Mutating a minibinder against a helix-turn-helix protein

The site on this helix-turn-helix domain-containing protein mixes nonpolar side chains with charged ones across helices and short loops. A binder has to cover such a surface without stripping water from polar groups that it cannot pair.

Target sequence: MTGIEKAIQKFGTGAALGRALGFSKMTISNWKKTGIPPDHIRSVFELTGVTPHELRPDLYPNPTDALPSQEASAK

Starting 88-residue minibinder: SREAALEAKREEVRRLYDALAGGDEAIRPDSLRYPSRDPEERFRDLVEGHSPEGGAFTRADLEAQLAAAPSGKLRYLIELYRAILAAQ

Predicted structure:
């Protein structure tokens, strides 16, 4: 299961995730083939909990890459 | 702390859910007024994605959703529920 597929499952459906991000269901579906664009990685991580490493391991090779510090408060 | 901030957001979602439910055991999308089509579609997505029966969003459905939701999803839910509540 790809990172974007995990994100879809955790949020609900591709249509739901797309609407939350401002994109069509088709755009979200295309990300399964093309990979999530880098500038949407943070938004998807914040909405779903799927980490940048899981979403794009080619860009974030370490499992903890781009994760927030533990001492940081949630917004 | 991060845990305290998350729990505060969960409590706000619960308060908003209770206000929308108005004492009912579940919220049915057809029972609400919506300020526009976008929040209506978002709420129907929520019900469909978390309640396979598709007809109502129960308190149990809410609790399961809150337990799994990261901070960004909790903010999304708060904003959505506030918009819908303001239309009642």
């Amino acid at each position: 299961m790809t990172g974007i597929e995990k994100a879809i499952q955790k949020f609900g459906t591709g249509a739901a995730l797309g609407r939350a991000l401002g994109f069509s269901k088709m755009t979200i579906s295309n990300w399964k083939k093309t990979g999530i664009p880098p500038d949407h990685i943070r938004s998807v991580f914040e909405l779903t909990g799927v980490t940048p490493h899981e979403l794009r391991p080619d860009l974030y090779p370490n499992p903890t890459d781009a994760l927030p510090s533990q001492e940081a408060s949630a917004k | 702390s991060r845990e305290a901030a998350l729990e505060a957001k969960r409590e706000e979602v619960r308060r908003l859910y209770d206000a929308l439910a108005g004492g009912d055991e579940a919220i049915r999308p057809d029972s609400l007024r919506y300020p526009s089509r976008d929040p209506e579609e978002r709420f129907r997505d929520l019900v469909e994605g978390h309640s396979p029966e598709g007809g109502a969003f129960t308190r149990a459905d809410l609790e399961a959703q809150l337990a799994a939701a990261p901070s960004g999803k909790l903010r999304y839910l708060i904003e959505l529920y506030r918009a819908i509540l303001a239309a009642q």

All structures and outcomes here were computed, by predicting each complex and assessing its interface, and none was measured. Each design was made from the best one so far, called the parent, and compared with it. Mutations are always in the binder.

Design 1 carried A5R, H50F and K73Q. A5 had rested on target A74, H50 had grazed target F11, and K73 had lain against target F11 and L47 with a backbone hydrogen bond to target E46. The result was a predicted loss. The binder shifted, R5 had no steady partner, and F50 met target F11 and G12. Q73 bonded to the backbones of target K10 and L47, but the bonds to target E46 disappeared. No single mutation could be blamed.

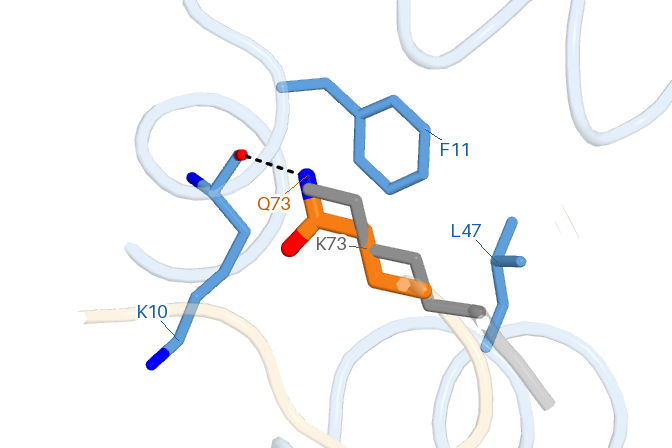
K73Q beside target K10, F11 and L47, with the old side chain gray, the new one orange and target residues blue. In every panel, a dashed line is a polar contact in that particular model; only those that persist from model to model count as bonds in the text.

Design 2 combined K9L, K73Y and R75M. K9 had bonded to the backbone of target K75, K73 had touched target F11 and L47, and binder R75 had formed a salt bridge with target E46. Predicted affinity was far lower. No reliable pose emerged, leaving the cause uncertain.

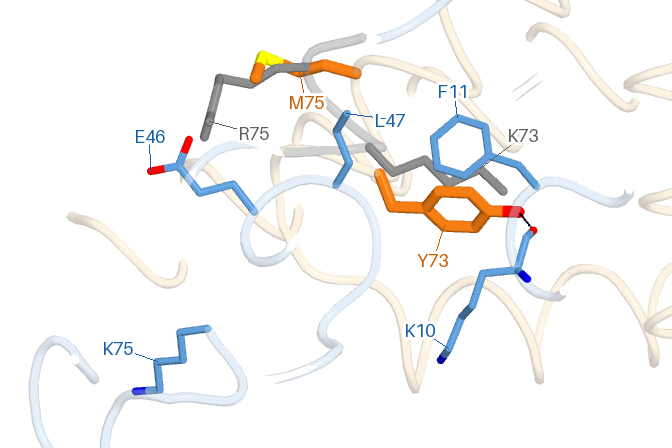
K73Y and R75M near target F11, E46 and L47.

Design 3 introduced A5E and K9A, where the first helix had met target A74 and K75. The pair was predicted to be deleterious. The binder could not be placed with confidence; a weaker hold on the target's tail was one possibility.

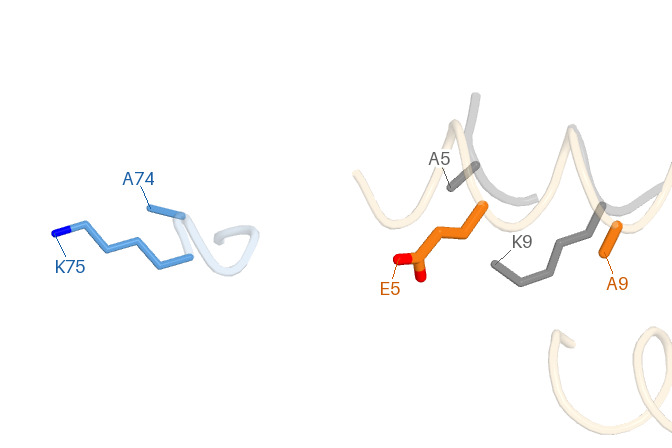
K9A and A5E near target A74 and K75.

Design 4 carried R2L, S71W and G72Y. R2 and S71 had brushed the target's tail, and G72 had shared a backbone hydrogen bond with target E46. A large predicted loss followed. The pose was unresolved, though two aromatic rings may have crowded the start of the binder's fourth helix.

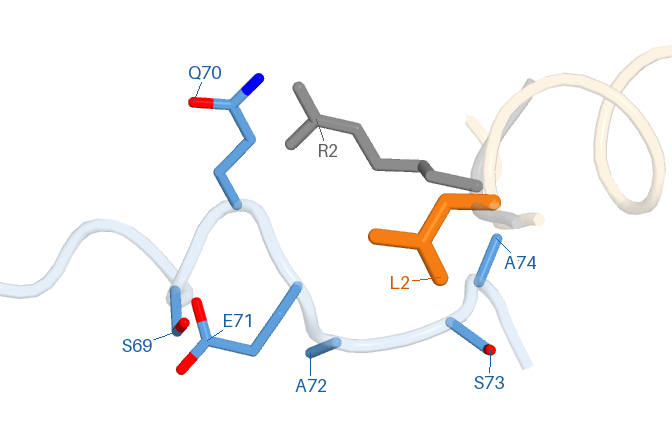
R2L on the parent's pose, near target Q70, A72, S73 and A74.

Design 5 paired D45W with G72M. D45 had touched target A16 and formed a salt bridge with target R19, while G72 had bonded to target E46. Predicted affinity fell sharply. There was no dependable model, but tryptophan could not have supplied the lost negative charge.

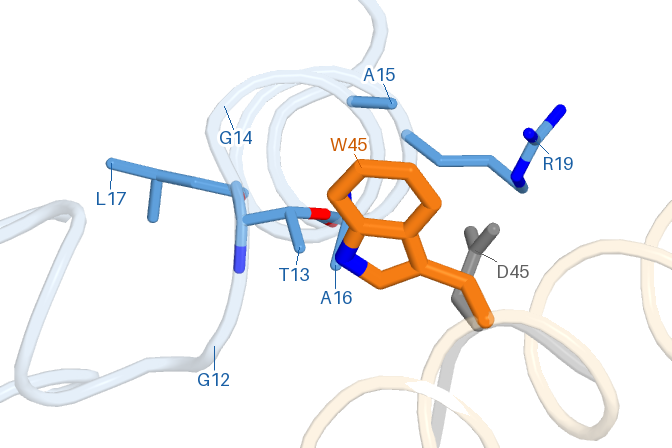
D45W on the parent's pose, near target A15, A16 and R19.

Design 6 combined H50F and K73L. H50 had only skimmed target F11, while K73 had lain against target F11 and L47. This gave a large predicted gain and became the parent. F50 covered target F11 and G12, and L73 touched the same ring, its backbone bonding to target L47. Bonds to target E46 were lost, including the salt bridge from binder R75. Nonpolar burial of target F11 probably outweighed them. Design 1 had also contained H50F, so the difference lay in leucine versus glutamine at 73, the absence of A5R, or both.

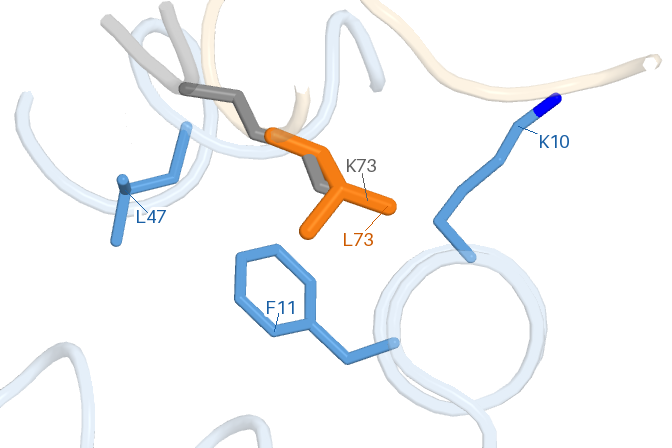
K73L beside target K10, F11 and L47.

Design 7 carried D45A, L46M and F50Y. D45 had engaged target A15, A16 and R19, L46 had touched target A16, and F50 had covered target F11 and G12. The set was predicted to be strongly deleterious. Without a trustworthy pose, the missing carboxylate and a hydroxyl added to a nonpolar contact remained only suspects.

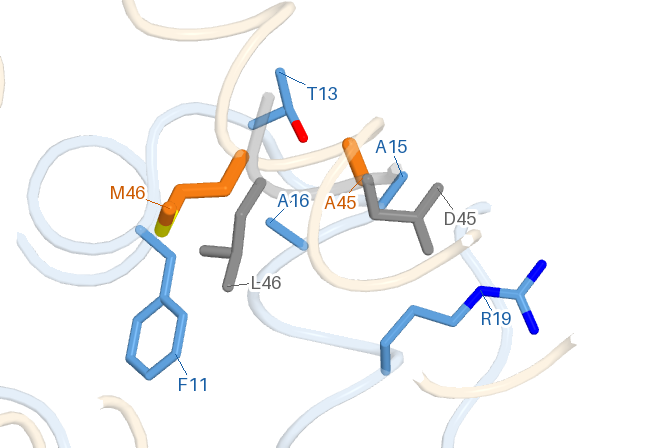
D45A and L46M near target A15, A16 and R19.

Design 8 introduced R42Y, D45A and Y76E. R42 and D45 had held target R19, and Y76 had rested on target F11 and A20. Predicted affinity was much lower. No clear binding mode appeared, plausibly because a salt bridge was removed and a charge was set against nonpolar surface.

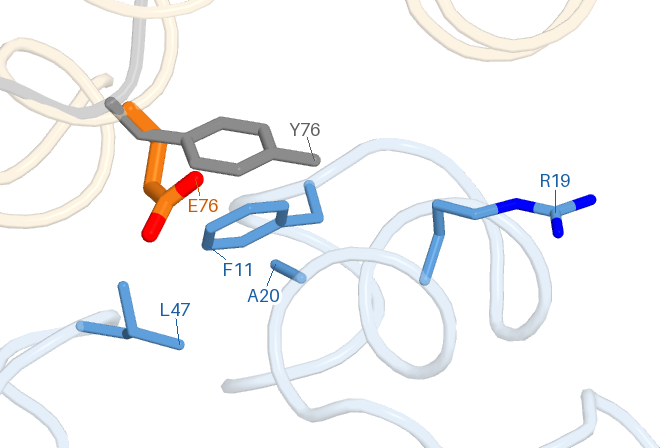
Y76E on the parent's pose, near target F11, R19, A20 and L47.

Design 9 paired D30E with A68N. D30 had no steady partner, and A68 had just reached target K10. The outcome was a predicted loss. Contacts were essentially unchanged and did not explain it.

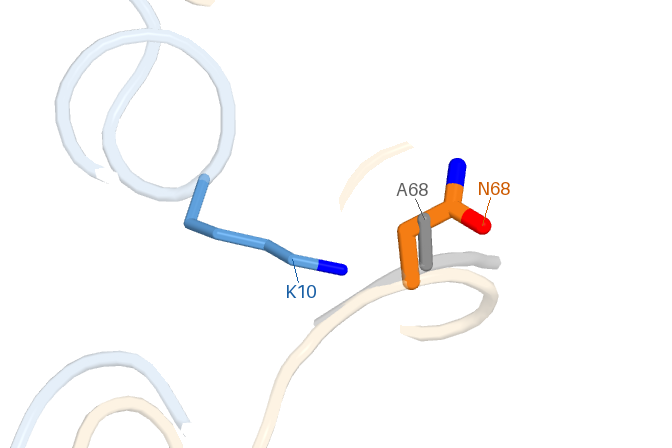
A68N beside target K10.

Design 10 carried G49D and R75Q. G49 had lightly touched target G12 and T13, and R75 had grazed target E46. Predicted affinity dropped steeply. The pose was uncertain, but there may have been little room for a charged side chain in place of glycine.

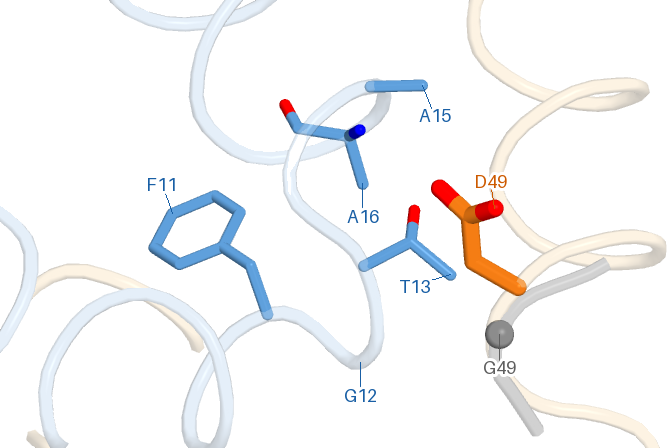
G49D on the parent's pose, near target F11, G12 and T13.

Design 11 changed three loop residues through D24A, P52S and P70S. Only P70 had made steady contact, with target K10 and T48. The set was predicted to be beneficial and was carried forward. S70 stayed against target T48 and added a hydrogen bond to the backbone of target L47. Serine can donate such a bond and proline cannot, a likely reason, although the other mutations may have contributed.

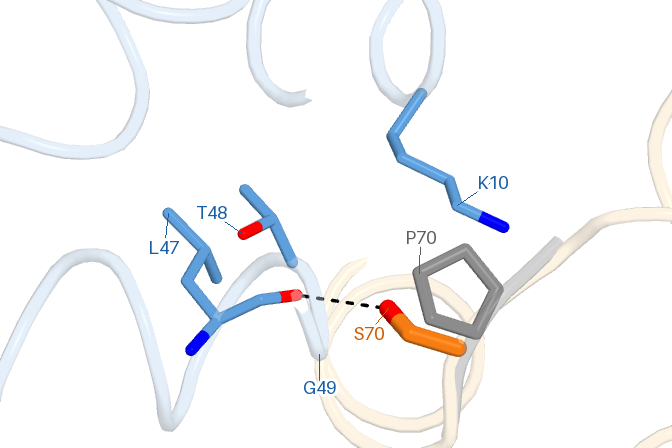
P70S near target K10, L47 and T48.

Design 12 combined E41A and L73A. E41 had formed a salt bridge with target R19, and L73 had lain against target F11. The predicted loss was large. Both alanines still touched their partners, and the backbone bond to target L47 survived, but the salt bridge was gone. That loss, thinner coverage of the ring, or both probably accounted for the result.

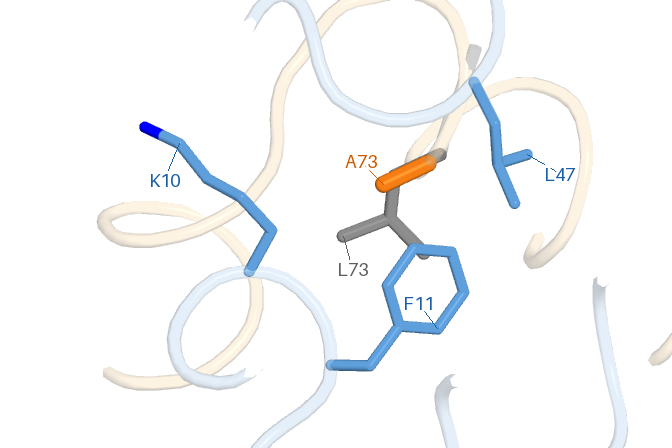
L73A beside target K10, F11 and L47.

Design 13 introduced R42L and G72S. R42 had lain along target R19 and bonded to its backbone, while G72 had skimmed target E46 and L47. Predicted affinity was far lower. The complex was poorly defined; either arginine's polar reach or glycine's small size may have mattered.

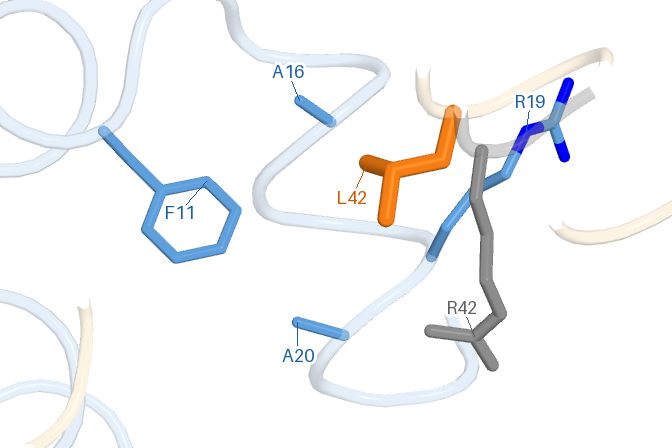
R42L near target A16, R19 and A20.

Design 14 carried A60E, A68N and S71A. In this parent A68 had a backbone hydrogen bond with target K10, and the other two had no steady contact. A predicted gain made this the new parent. N68 kept the bond, while E60 and A71 found no partners, so the contacts offered no explanation. A68N had also appeared in the loss of design 9 and could not be credited alone.

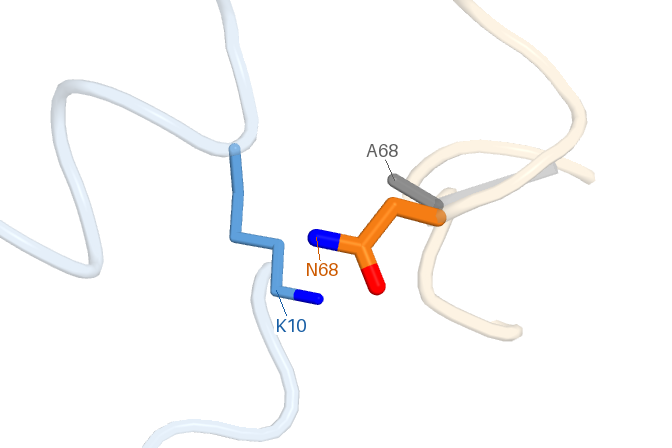
A68N next to target K10.

Design 15 paired R42E with G72L. R42 had rested on target R19, and G72 had brushed target E46 and L47. The pair was predicted to be highly deleterious. No convincing pose was found. Every replacement of G72 had accompanied a large predicted loss, suggesting a need for glycine, though none was tested alone.

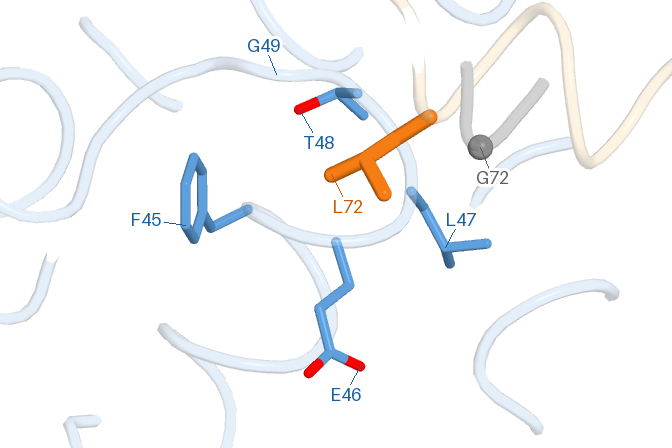
G72L near target E46, L47 and T48.

Design 16 combined R2M, E41D and L73F. R2 had grazed target S73, E41 had paired with target R19, and binder L73 had covered target F11. Predicted affinity was lower. Yet D41 kept the salt bridge, F73 kept leucine's contacts, and M2 reached target A74. The shorter acid or the bulkier ring may have fitted less well.

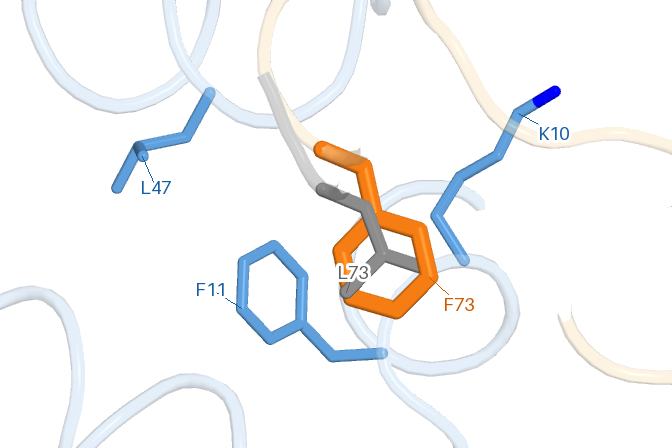
L73F beside target K10, F11 and L47.

Design 17 carried R2K, E41M and Y76N. R2 had skimmed target S73, E41 had bridged to target R19, and Y76 had covered target F11 and A20. A large predicted loss resulted. The binder's placement was unreliable, perhaps because an acid and an aromatic contact were removed together.

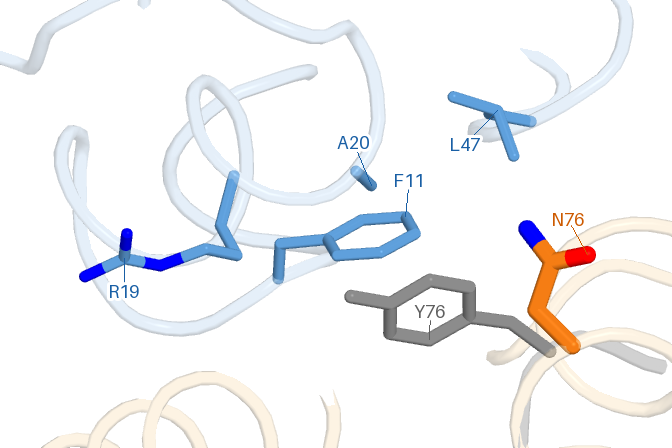
Y76N on the parent's pose, near target F11 and A20.

Design 18 introduced R2E, D45F and A71K. R2 had brushed target S73, D45 had engaged target A15, A16 and R19, and A71 had no steady partner. Predicted affinity was much lower. The binder moved, none of the new residues made steady contact, and binder E41 and R42 no longer lay against target R19. Replacing the small acid with a ring probably disrupted that cluster.

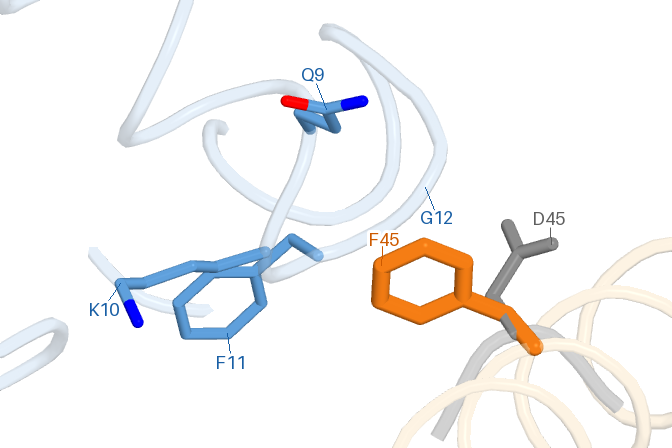
D45F with the old binder laid onto the new pose, near target Q9, K10, F11 and G12.

The best overall was design 14, with far higher predicted affinity than the start and a confidently modelled interface. It carried H50F and K73L from design 6, D24A, P52S and P70S from design 11, and its own A60E, A68N and S71A.

Final sequence: SREAALEAKREEVRRLYDALAGGAEAIRPDSLRYPSRDPEERFRDLVEGFSSEGGAFTREDLEAQLANASAGLLRYLIELYRAILAAQ

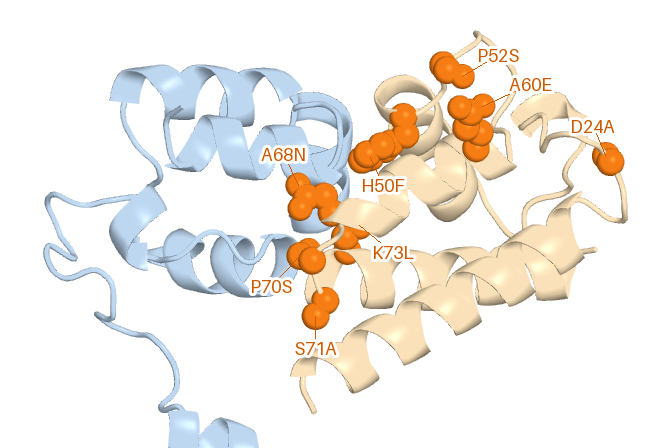
The final complex, with the target pale blue, the binder pale orange and side chains that differ from the start as orange spheres.

Because mutations came in groups, the preferences at single positions are inferences. The predictions favored surrounding target F11 with largely nonpolar binder side chains: phenylalanine at 50, leucine at 73 and tyrosine at 76. At target R19 they favored two acids, binder E41 and D45, with binder R42 alongside. Hydrogen bonds completed the interface, from binder S70 and L73 to the backbone of target L47, binder R75 to the backbone of target E46, and binder N68 to target K10. A salt bridge to target E46 appeared dispensable. The predictions disfavored designs that removed either acid, replaced binder R42, G49 or G72, put alanine or an aromatic ring at binder 73, or traded binder Y76 for a smaller polar residue.